# Editing a nanobody against an algal ubiquitin-like protein

The target is a ubiquitin-like domain-containing protein from the Scenedesmaceae, and the sequence shown may be just one domain of it.

Target sequence: MDLGQLEATKAAWGDERAKEIAQEEGQDCSIVLQLPDGTQHPHTFKMGATVAYVKLQVEQAYSIPMGKQKLTTSQGKTLIDPLSLADCPGITPDAACLVLVSEIGE

Starting nanobody: DVQLVESGGGLVQAGGSLGLSCAASGTISSINLMGWYRQAPGKQREMVATSYSGGNTIYADSAKGRFTISRDNAKNTVYLQMNSLKPEDTAVYYCNYLQFGGSVVKGNYWGQGTQVTVSS

Here is the predicted structure of the unmutated complex.
Amino acid sequence: MDLGQLEATKAAWGDERAKEIAQEEGQDCSIVLQLPDGTQHPHTFKMGATVAYVKLQVEQAYSIPMGKQKLTTSQGKTLIDPLSLADCPGITPDAACLVLVSEIGE
Amino acid sequence: DVQLVESGGGLVQAGGSLGLSCAASGTISSINLMGWYRQAPGKQREMVATSYSGGNTIYADSAKGRFTISRDNAKNTVYLQMNSLKPEDTAVYYCNYLQFGGSVVKGNYWGQGTQVTVSS
Repeated sequence: MDLGQLEATKAAWGDERAKEIAQEEGQDCSIVLQLPDGTQHPHTFKMGATVAYVKLQVEQAYSIPMGKQKLTTSQGKTLIDPLSLADCPGITPDAACLVLVSEIGE
Repeated sequence: DVQLVESGGGLVQAGGSLGLSCAASGTISSINLMGWYRQAPGKQREMVATSYSGGNTIYADSAKGRFTISRDNAKNTVYLQMNSLKPEDTAVYYCNYLQFGGSVVKGNYWGQGTQVTVSS
């Protein structure tokens, strides 16, 4: 298969399939979520998961509405919903990453 | 698939106002997050305002008090009214649509972007 056919094959099905399975792709990433009460909760996510997916899991586990969540790294970088963890500055599969969860309007 | 059509960008003087719209079409979910993000040259894309289908909205600190996001769920359209514009608001503004299903993200779609230029 030459390079052009490979690229055409990825283009033909990559967008829809990638969107449907993004949270299941990539290396494992250890995320320690620090909640607004200061407690820390270890989680594992795939590096292909979006920040929005992480917020949805936080809502389901801790009852913080995802629309009220702000996630920041220990370096103060705000994580934005549509980005994958692989695209977030300060997130790496090589070590556990501390992510602060704050509630908007506090 | 979901397609997004942004409109409303352009050139405006500082202190002026501009309205953006983003219409989503295709396979639309009842539970979604639509929002506006912007990227100035050489900078990372940043959130401006988001609107959850359940009614919650979030604004960046730089947008609070000046920008208003609203949505029309019947048209699957989100709007950004930008008032008191400043030169630092100059950027390409992107619409994003996040589609949810159950406990997962089912889709993540970006518009092509619309340029907003604020002259001093």

All structures and binding effects here are predicted by computation, and none has been measured. Residues are numbered sequentially along each chain, without an antibody numbering scheme.

The site combines a helical face with neighboring loops. On the helices, the nanobody's CDR3 reaches the target's Gln23, Ala52, Tyr53, Leu56 and Gln57, while CDR2 meets the target's Met66 and Gly67. The target's Ile80, Asp81 and Pro82 form a loop that rests against CDR1, CDR3 and the framework.

Each step edits the best design so far, called the incumbent, and is compared with it. The edited residues always belong to the nanobody.

## Glutamine in place of Val104, glycine in place of Asn108

Is this pair affinity-enhancing, affinity-reducing or neutral? It is predicted to be strongly affinity-reducing.

In the starting design, Val104 lies against the target's Gln23 and Tyr53, and Asn108 hydrogen-bonds to the backbone of the target's Pro82. The variant has no reliable modelled pose. Glycine has no side chain to make that bond, which is a plausible cause, but the two edits cannot be separated. The starting design remains the incumbent.

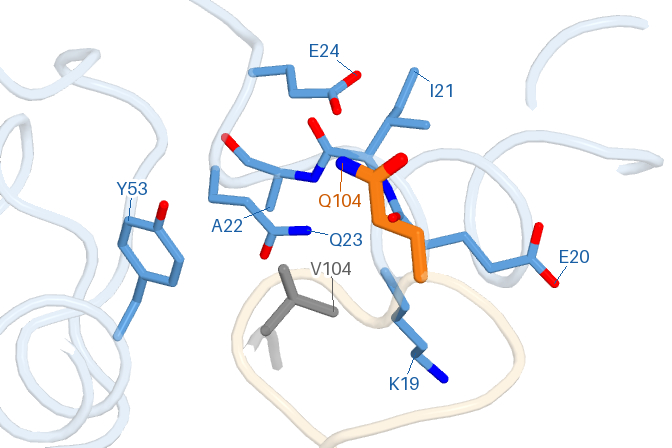
Glutamine in place of Val104, laid onto the earlier pose near the target's Gln23 and Tyr53, with the old side chain gray, the new one orange and target residues blue. Only one of the repeated predictions is pictured each time, with dashes for its possible hydrogen bonds; the text goes by what most predictions agree on, which may be fewer bonds.

## Methionine in place of Val104, histidine in place of Asn108

With these two edits, would binding suffer? Yes, it is predicted to suffer badly.

Again the variant finds no convincing placement. Methionine keeps position 104 hydrophobic and histidine can form hydrogen bonds, but both change the size and shape of the side chain. The ring may be unable to meet the target's Pro82 backbone as asparagine does. Neither edit is kept.

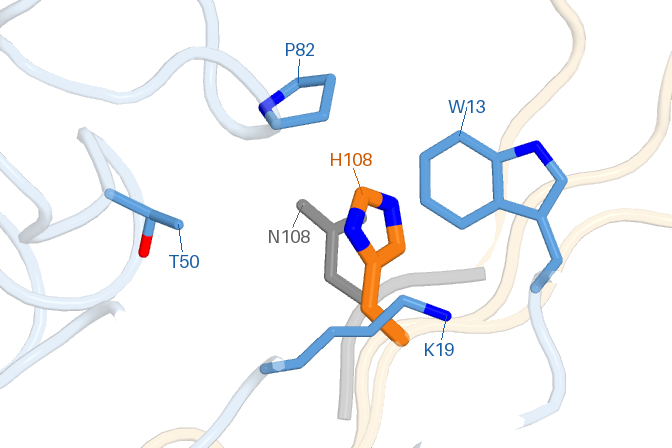
Histidine in place of Asn108, with the target's Trp13, Lys19, Thr50 and Pro82.

## Threonine in place of Gly107

Does binding go up, down or flat? The prediction is down, by a large margin.

Gly107 makes no consistent contact with the target, yet this edit alone leaves the pose uncertain, so lost contacts cannot explain it. Glycine permits backbone angles that other residues resist, and CDR3 may need that freedom, or simply the empty space. Glycine stays.

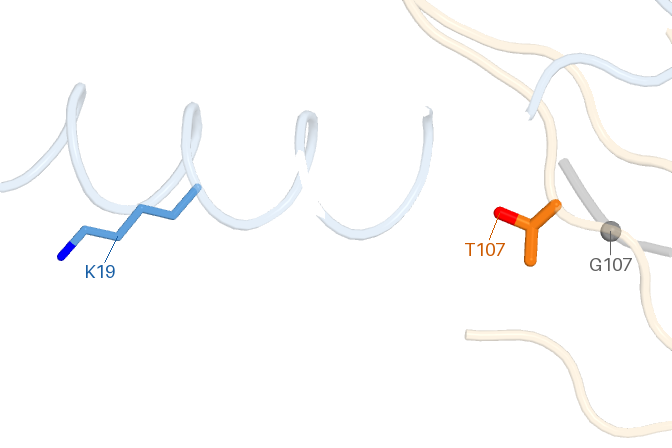
Threonine in place of Gly107, with the target's Lys19.

## Alanine in place of Val104, serine in place of Tyr109

How should this pair be classified? Its predicted effect on affinity is about neutral.

Where valine nestles against the target's Gln23 and Tyr53, alanine only grazes them and Leu56. Tyr109 just brushes the target's Lys19, and serine has no lasting contact. Trimming both costs little, which suggests that neither side chain is essential. The incumbent is unchanged.

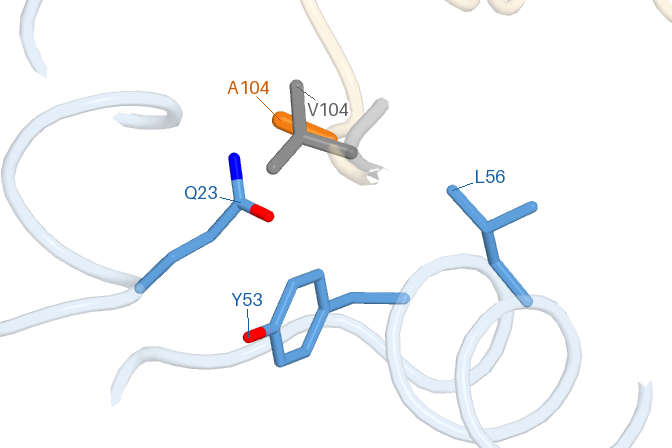
Alanine in place of Val104, with the target's Gln23, Tyr53 and Leu56.

## Threonine in place of Lys106, aspartate in place of Gly107

Would binding be harmed here? Yes, the computed loss is large.

Lys106 lightly touches the target's Lys19 and Glu20, and the variant cannot be placed with confidence. Removing a positive charge and adding a negative one near Glu20 could be unfavorable. Still, replacing Gly107 is already damaging alone, so the result says little about the lysine. Both edits are dropped.

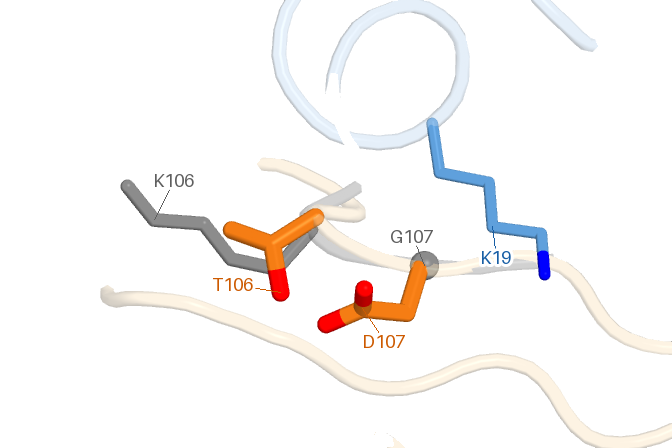
Threonine in place of Lys106 and aspartate in place of Gly107, laid onto the earlier pose near the target's Lys19.

## Tyrosine in place of Phe100, glycine in place of Ser103

Up, down or flat for this pair? Predicted binding is roughly flat.

Phe100 sits on a hydrophobic patch formed by the target's Ala52, Leu56 and Met66, and tyrosine keeps the contacts with Ala52 and Met66. Ser103 hydrogen-bonds through its backbone to the target's Gln57, whereas glycine only skims Tyr53, Leu56, Gln57 and Gln60. Retaining an aromatic ring may be enough to preserve the fit. The incumbent stands.

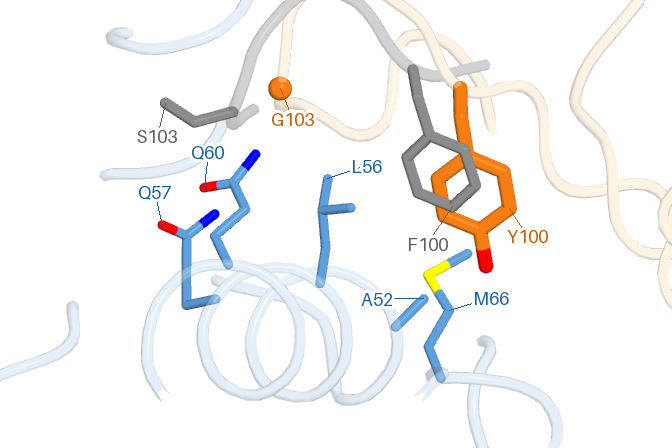
Tyrosine in place of Phe100 and glycine in place of Ser103, with the target's Ala52, Leu56, Gln57, Gln60 and Met66.

## Serine in place of Asn56, asparagine in place of Val104

Do these edits enhance affinity, reduce it or leave it alone? They are predicted to leave it about the same.

Serine rests on the target's Gly67, as Asn56 does. At position 104, asparagine makes only glancing contact with the target's Gln23, Tyr53 and Leu56. Since a polar residue is tolerated there, the two opening losses may owe more to replacing Asn108, although longer side chains at 104 could also matter. Nothing is carried forward.

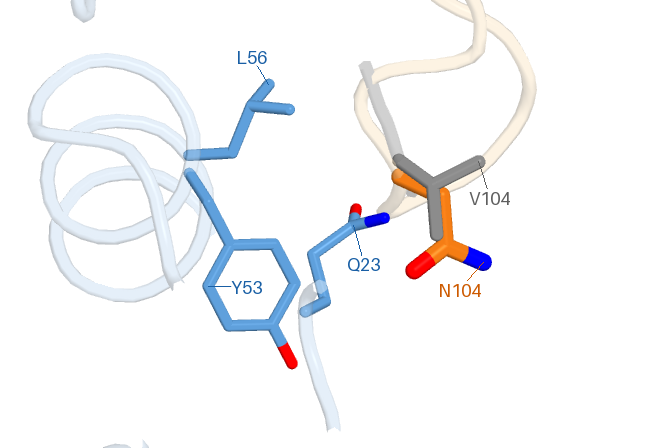
Asparagine in place of Val104, with the target's Gln23, Tyr53 and Leu56.

## Asparagine in place of both Ile58 and Ser103

Would binding suffer with two new asparagines? No, it is predicted to improve.

Asn103 keeps the backbone hydrogen bond to the target's Gln57, adds side-chain bonds to Gln57 and Gln60, and leans on Gln60. Amides both donate and accept hydrogen bonds, so asparagine is a natural partner for glutamine. Asn58 touches the target's Ile104, as isoleucine did.

The gain comes even though the nanobody's Asp1 now lies near a like charge, the target's Asp15. The new bonds are a likely explanation, but neither edit is tested alone. Both enter the incumbent.

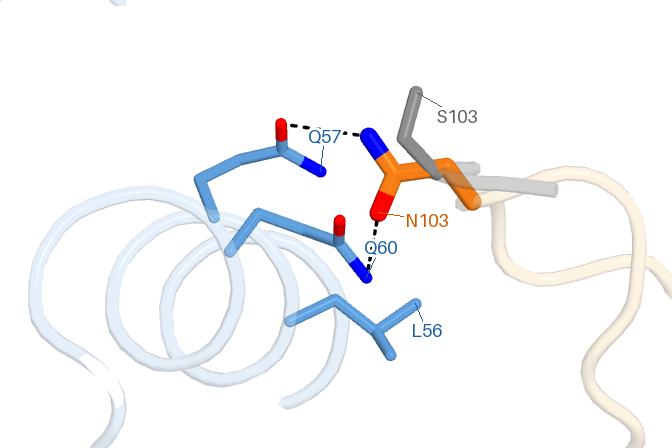
Asparagine in place of Ser103, with the target's Leu56, Gln57 and Gln60.

## Threonine in place of Asn103, leucine in place of Gly107

Which way does binding move? In the prediction, it goes sharply down.

No dependable pose emerges. Threonine lacks the amide that reaches the target's Gln57 and Gln60, but serine and glycine are both tolerated at 103. Suspicion therefore falls more on Gly107, which here just grazes the target's Lys19 and has been replaced in two other heavy losses. The incumbent keeps both residues.

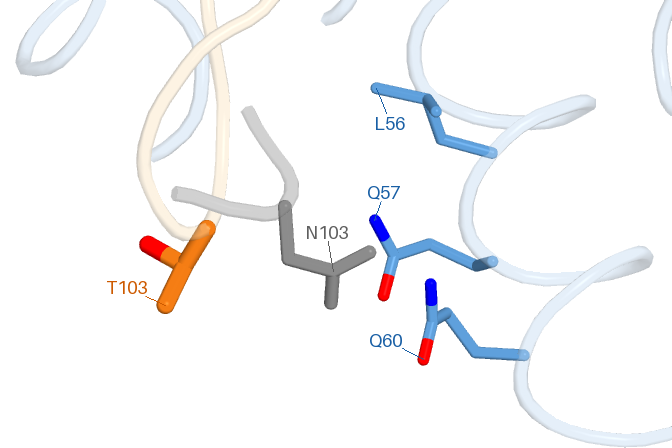
Threonine in place of Asn103, laid onto the earlier pose near the target's Leu56, Gln57 and Gln60.

## Tyrosine in place of Asn56, methionine in place of Leu98

Is this variant enhancing, reducing or neutral? It is predicted to be affinity-enhancing.

Asn56 touches only the target's Gly67, while tyrosine spreads across Pro65, Gly67 and Lys68. A flat ring suits the exposed backbone of a glycine and the hydrocarbon parts of proline and lysine. Methionine keeps leucine's contacts with the target's Asp81 and Pro82 and extends to Thr50 and Ala52.

The nanobody's Asn108 loses some packing against Pro82, but wider coverage at either edited position could outweigh that. Both edits are carried forward.

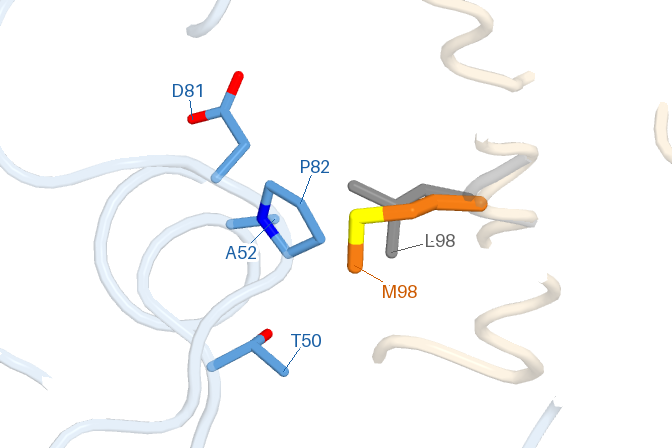
Methionine in place of Leu98, with the old binder laid onto the new pose near the target's Thr50, Ala52, Asp81 and Pro82.

## Isoleucine in place of Val105

Would one extra carbon hurt binding? Yes, binding is expected to weaken.

Both residues hydrogen-bond through their backbone to the target's Gln23 and sit against Ala52 and Tyr53. The difference appears nearby, where the nanobody's Phe100 loses contact with Ala52. Valine may already fill this space, so that anything larger nudges its neighbors aside. Valine stays.

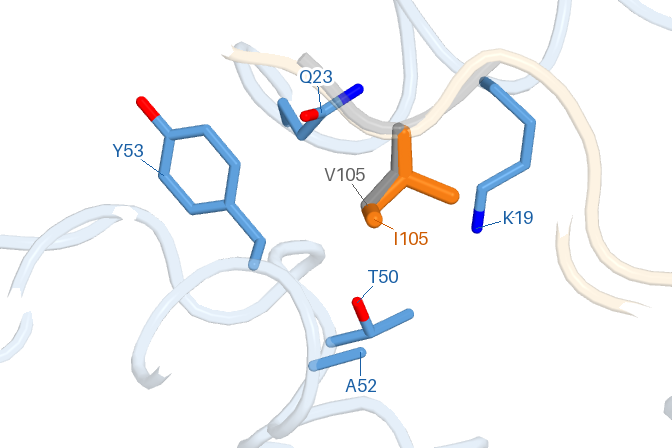
Isoleucine in place of Val105, with the old binder laid onto the new pose near the target's Lys19, Gln23, Thr50, Ala52 and Tyr53.

## Tryptophan in place of Phe100, tyrosine in place of Val105

Is the result up, down or flat? Computed binding is far down.

Phe100 and Val105 both press on the target's Ala52, with Met66 and Tyr53 as their other respective partners. With both enlarged, the model cannot settle on a pose. Crowding would fit the isoleucine result, though tryptophan's share of the loss is unknown. Neither edit is retained.

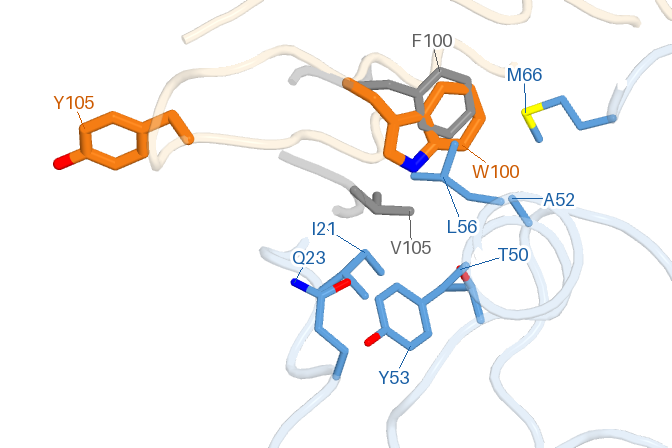
Tryptophan in place of Phe100 and tyrosine in place of Val105, laid onto the earlier pose near the target's Ala52, Tyr53, Leu56 and Met66.

## Leucine in place of Asn58, tyrosine in place of Asn108

In which class does this pair belong? It is strongly affinity-reducing in the prediction.

Leucine keeps the contact with the target's Ile104 and adds Lys70. Tyrosine gives up the hydrogen bond to the target's Pro82 backbone and lies against Lys19.

The whole pose shifts. The nanobody's Met47 gains contact with the target's Ile80 and its Tyr52 bonds to Lys55, but its Lys64 approaches the like-charged Lys70. The nanobody's Met98 and Val104 also lose the target's Thr50 and Tyr53, respectively. The new contacts apparently fail to repay these costs, and the incumbent holds.

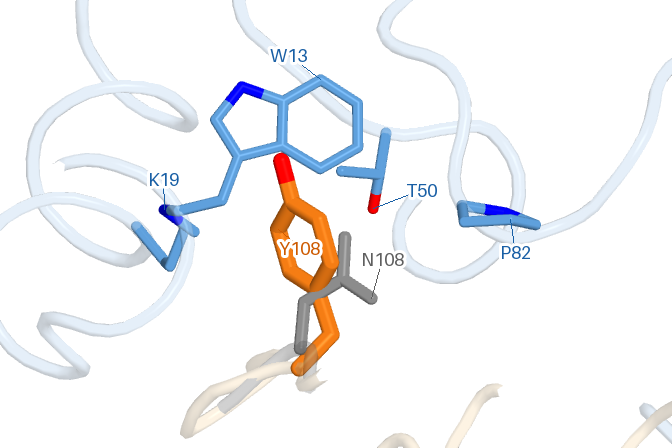
Tyrosine in place of Asn108, with the old binder laid onto the new pose near the target's Trp13, Lys19, Thr50 and Pro82.

## Tryptophan in place of Asn108

Would binding suffer from this edit alone? Yes, it is predicted to suffer greatly.

Tryptophan lies against the target's Lys19 and Thr50 and hydrogen-bonds through its backbone to Lys19, but the bond to Pro82 is gone. Once more, the nanobody's Met98 loses Thr50 and its Val104 loses Tyr53.

This step isolates position 108. Since variants with smaller and larger residues all fare badly, asparagine's particular reach to the Pro82 backbone probably helps seat CDR3. It stays.

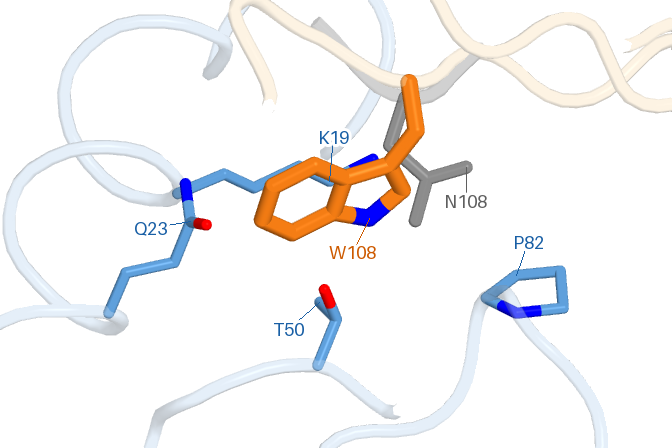
Tryptophan in place of Asn108, with the old binder laid onto the new pose near the target's Lys19, Gln23, Thr50 and Pro82.

## Isoleucine in place of Met98

Does binding rise, fall or stay flat? It is predicted to rise.

Isoleucine keeps the contacts with the target's Ala52, Asp81 and Pro82 and gives up Thr50, so the contacts alone do not explain the gain. A branched, less flexible side chain may fit more snugly or lose less freedom on binding. Isoleucine joins the incumbent.

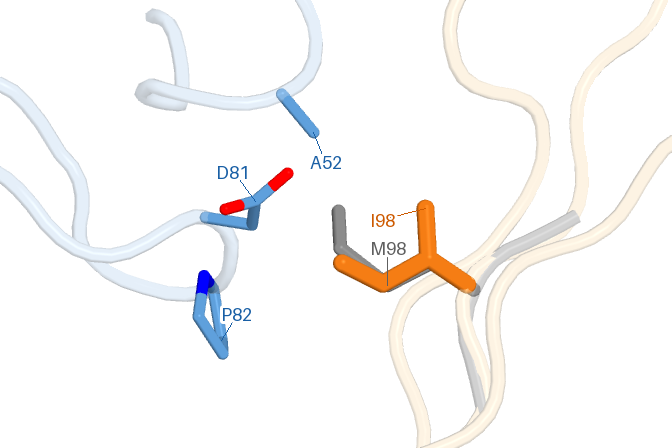
Isoleucine in place of Met98, with the old binder laid onto the new pose near the target's Ala52, Asp81 and Pro82.

## Threonine in place of Leu33

Is this edit enhancing, reducing or neutral? Its predicted effect is close to neutral.

Leu33, in CDR1, rests against the target's Asp81, which the shorter threonine hardly reaches. That contact seems to contribute little, perhaps because a hydrocarbon side chain offers little to a carboxylate. The incumbent keeps leucine.

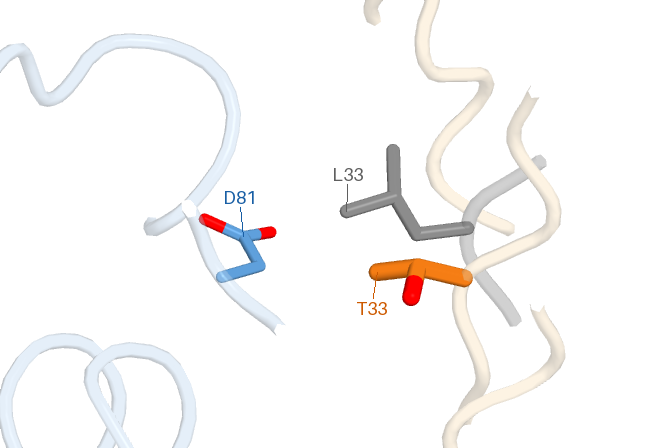
Threonine in place of Leu33, with the target's Asp81.

## The resulting design

The best design overall carries tyrosine in place of Asn56, asparagine in place of Ile58, isoleucine in place of Leu98 and asparagine in place of Ser103. It is predicted to bind far better than the starting nanobody, with a confidently modelled interface.

Final nanobody: DVQLVESGGGLVQAGGSLGLSCAASGTISSINLMGWYRQAPGKQREMVATSYSGGYTNYADSAKGRFTISRDNAKNTVYLQMNSLKPEDTAVYYCNYIQFGGNVVKGNYWGQGTQVTVSS

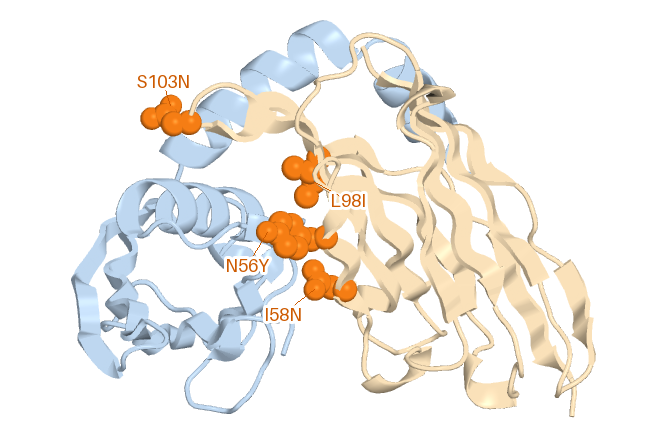
The whole final complex, with the target pale blue, the nanobody pale orange and the side chains that differ from the start shown as orange spheres.

## What this target wants from a binder

The predictions favor a close fit around the target's Pro82, which the nanobody's Tyr37, Asn96, Ile98, Asn108 and Trp110 surround. Position 108 does best as asparagine, bonded to the Pro82 backbone, and position 98 as a compact hydrophobic residue. Around the target's Ala52, they favor a single aromatic ring at 100 and a side chain no larger than valine at 105.

Toward the edges, the favored design has Tyr56 across the target's Pro65, Gly67 and Lys68, Asn58 bonded to the Gly67 backbone, and Asn103 against Gln57 and Gln60. Each of these arrives with a second edit, so its individual worth is uncertain. The final model also shows the nanobody's Tyr52 bonding to the target's Asp81, and its Lys106 forming a salt bridge with Glu20.

Positions 33, 104 and 109 appear to tolerate small or polar replacements. The predictions weigh against adding bulk at 105, replacing Asn108, or putting a side chain on Gly107, even though that glycine scarcely touches the target.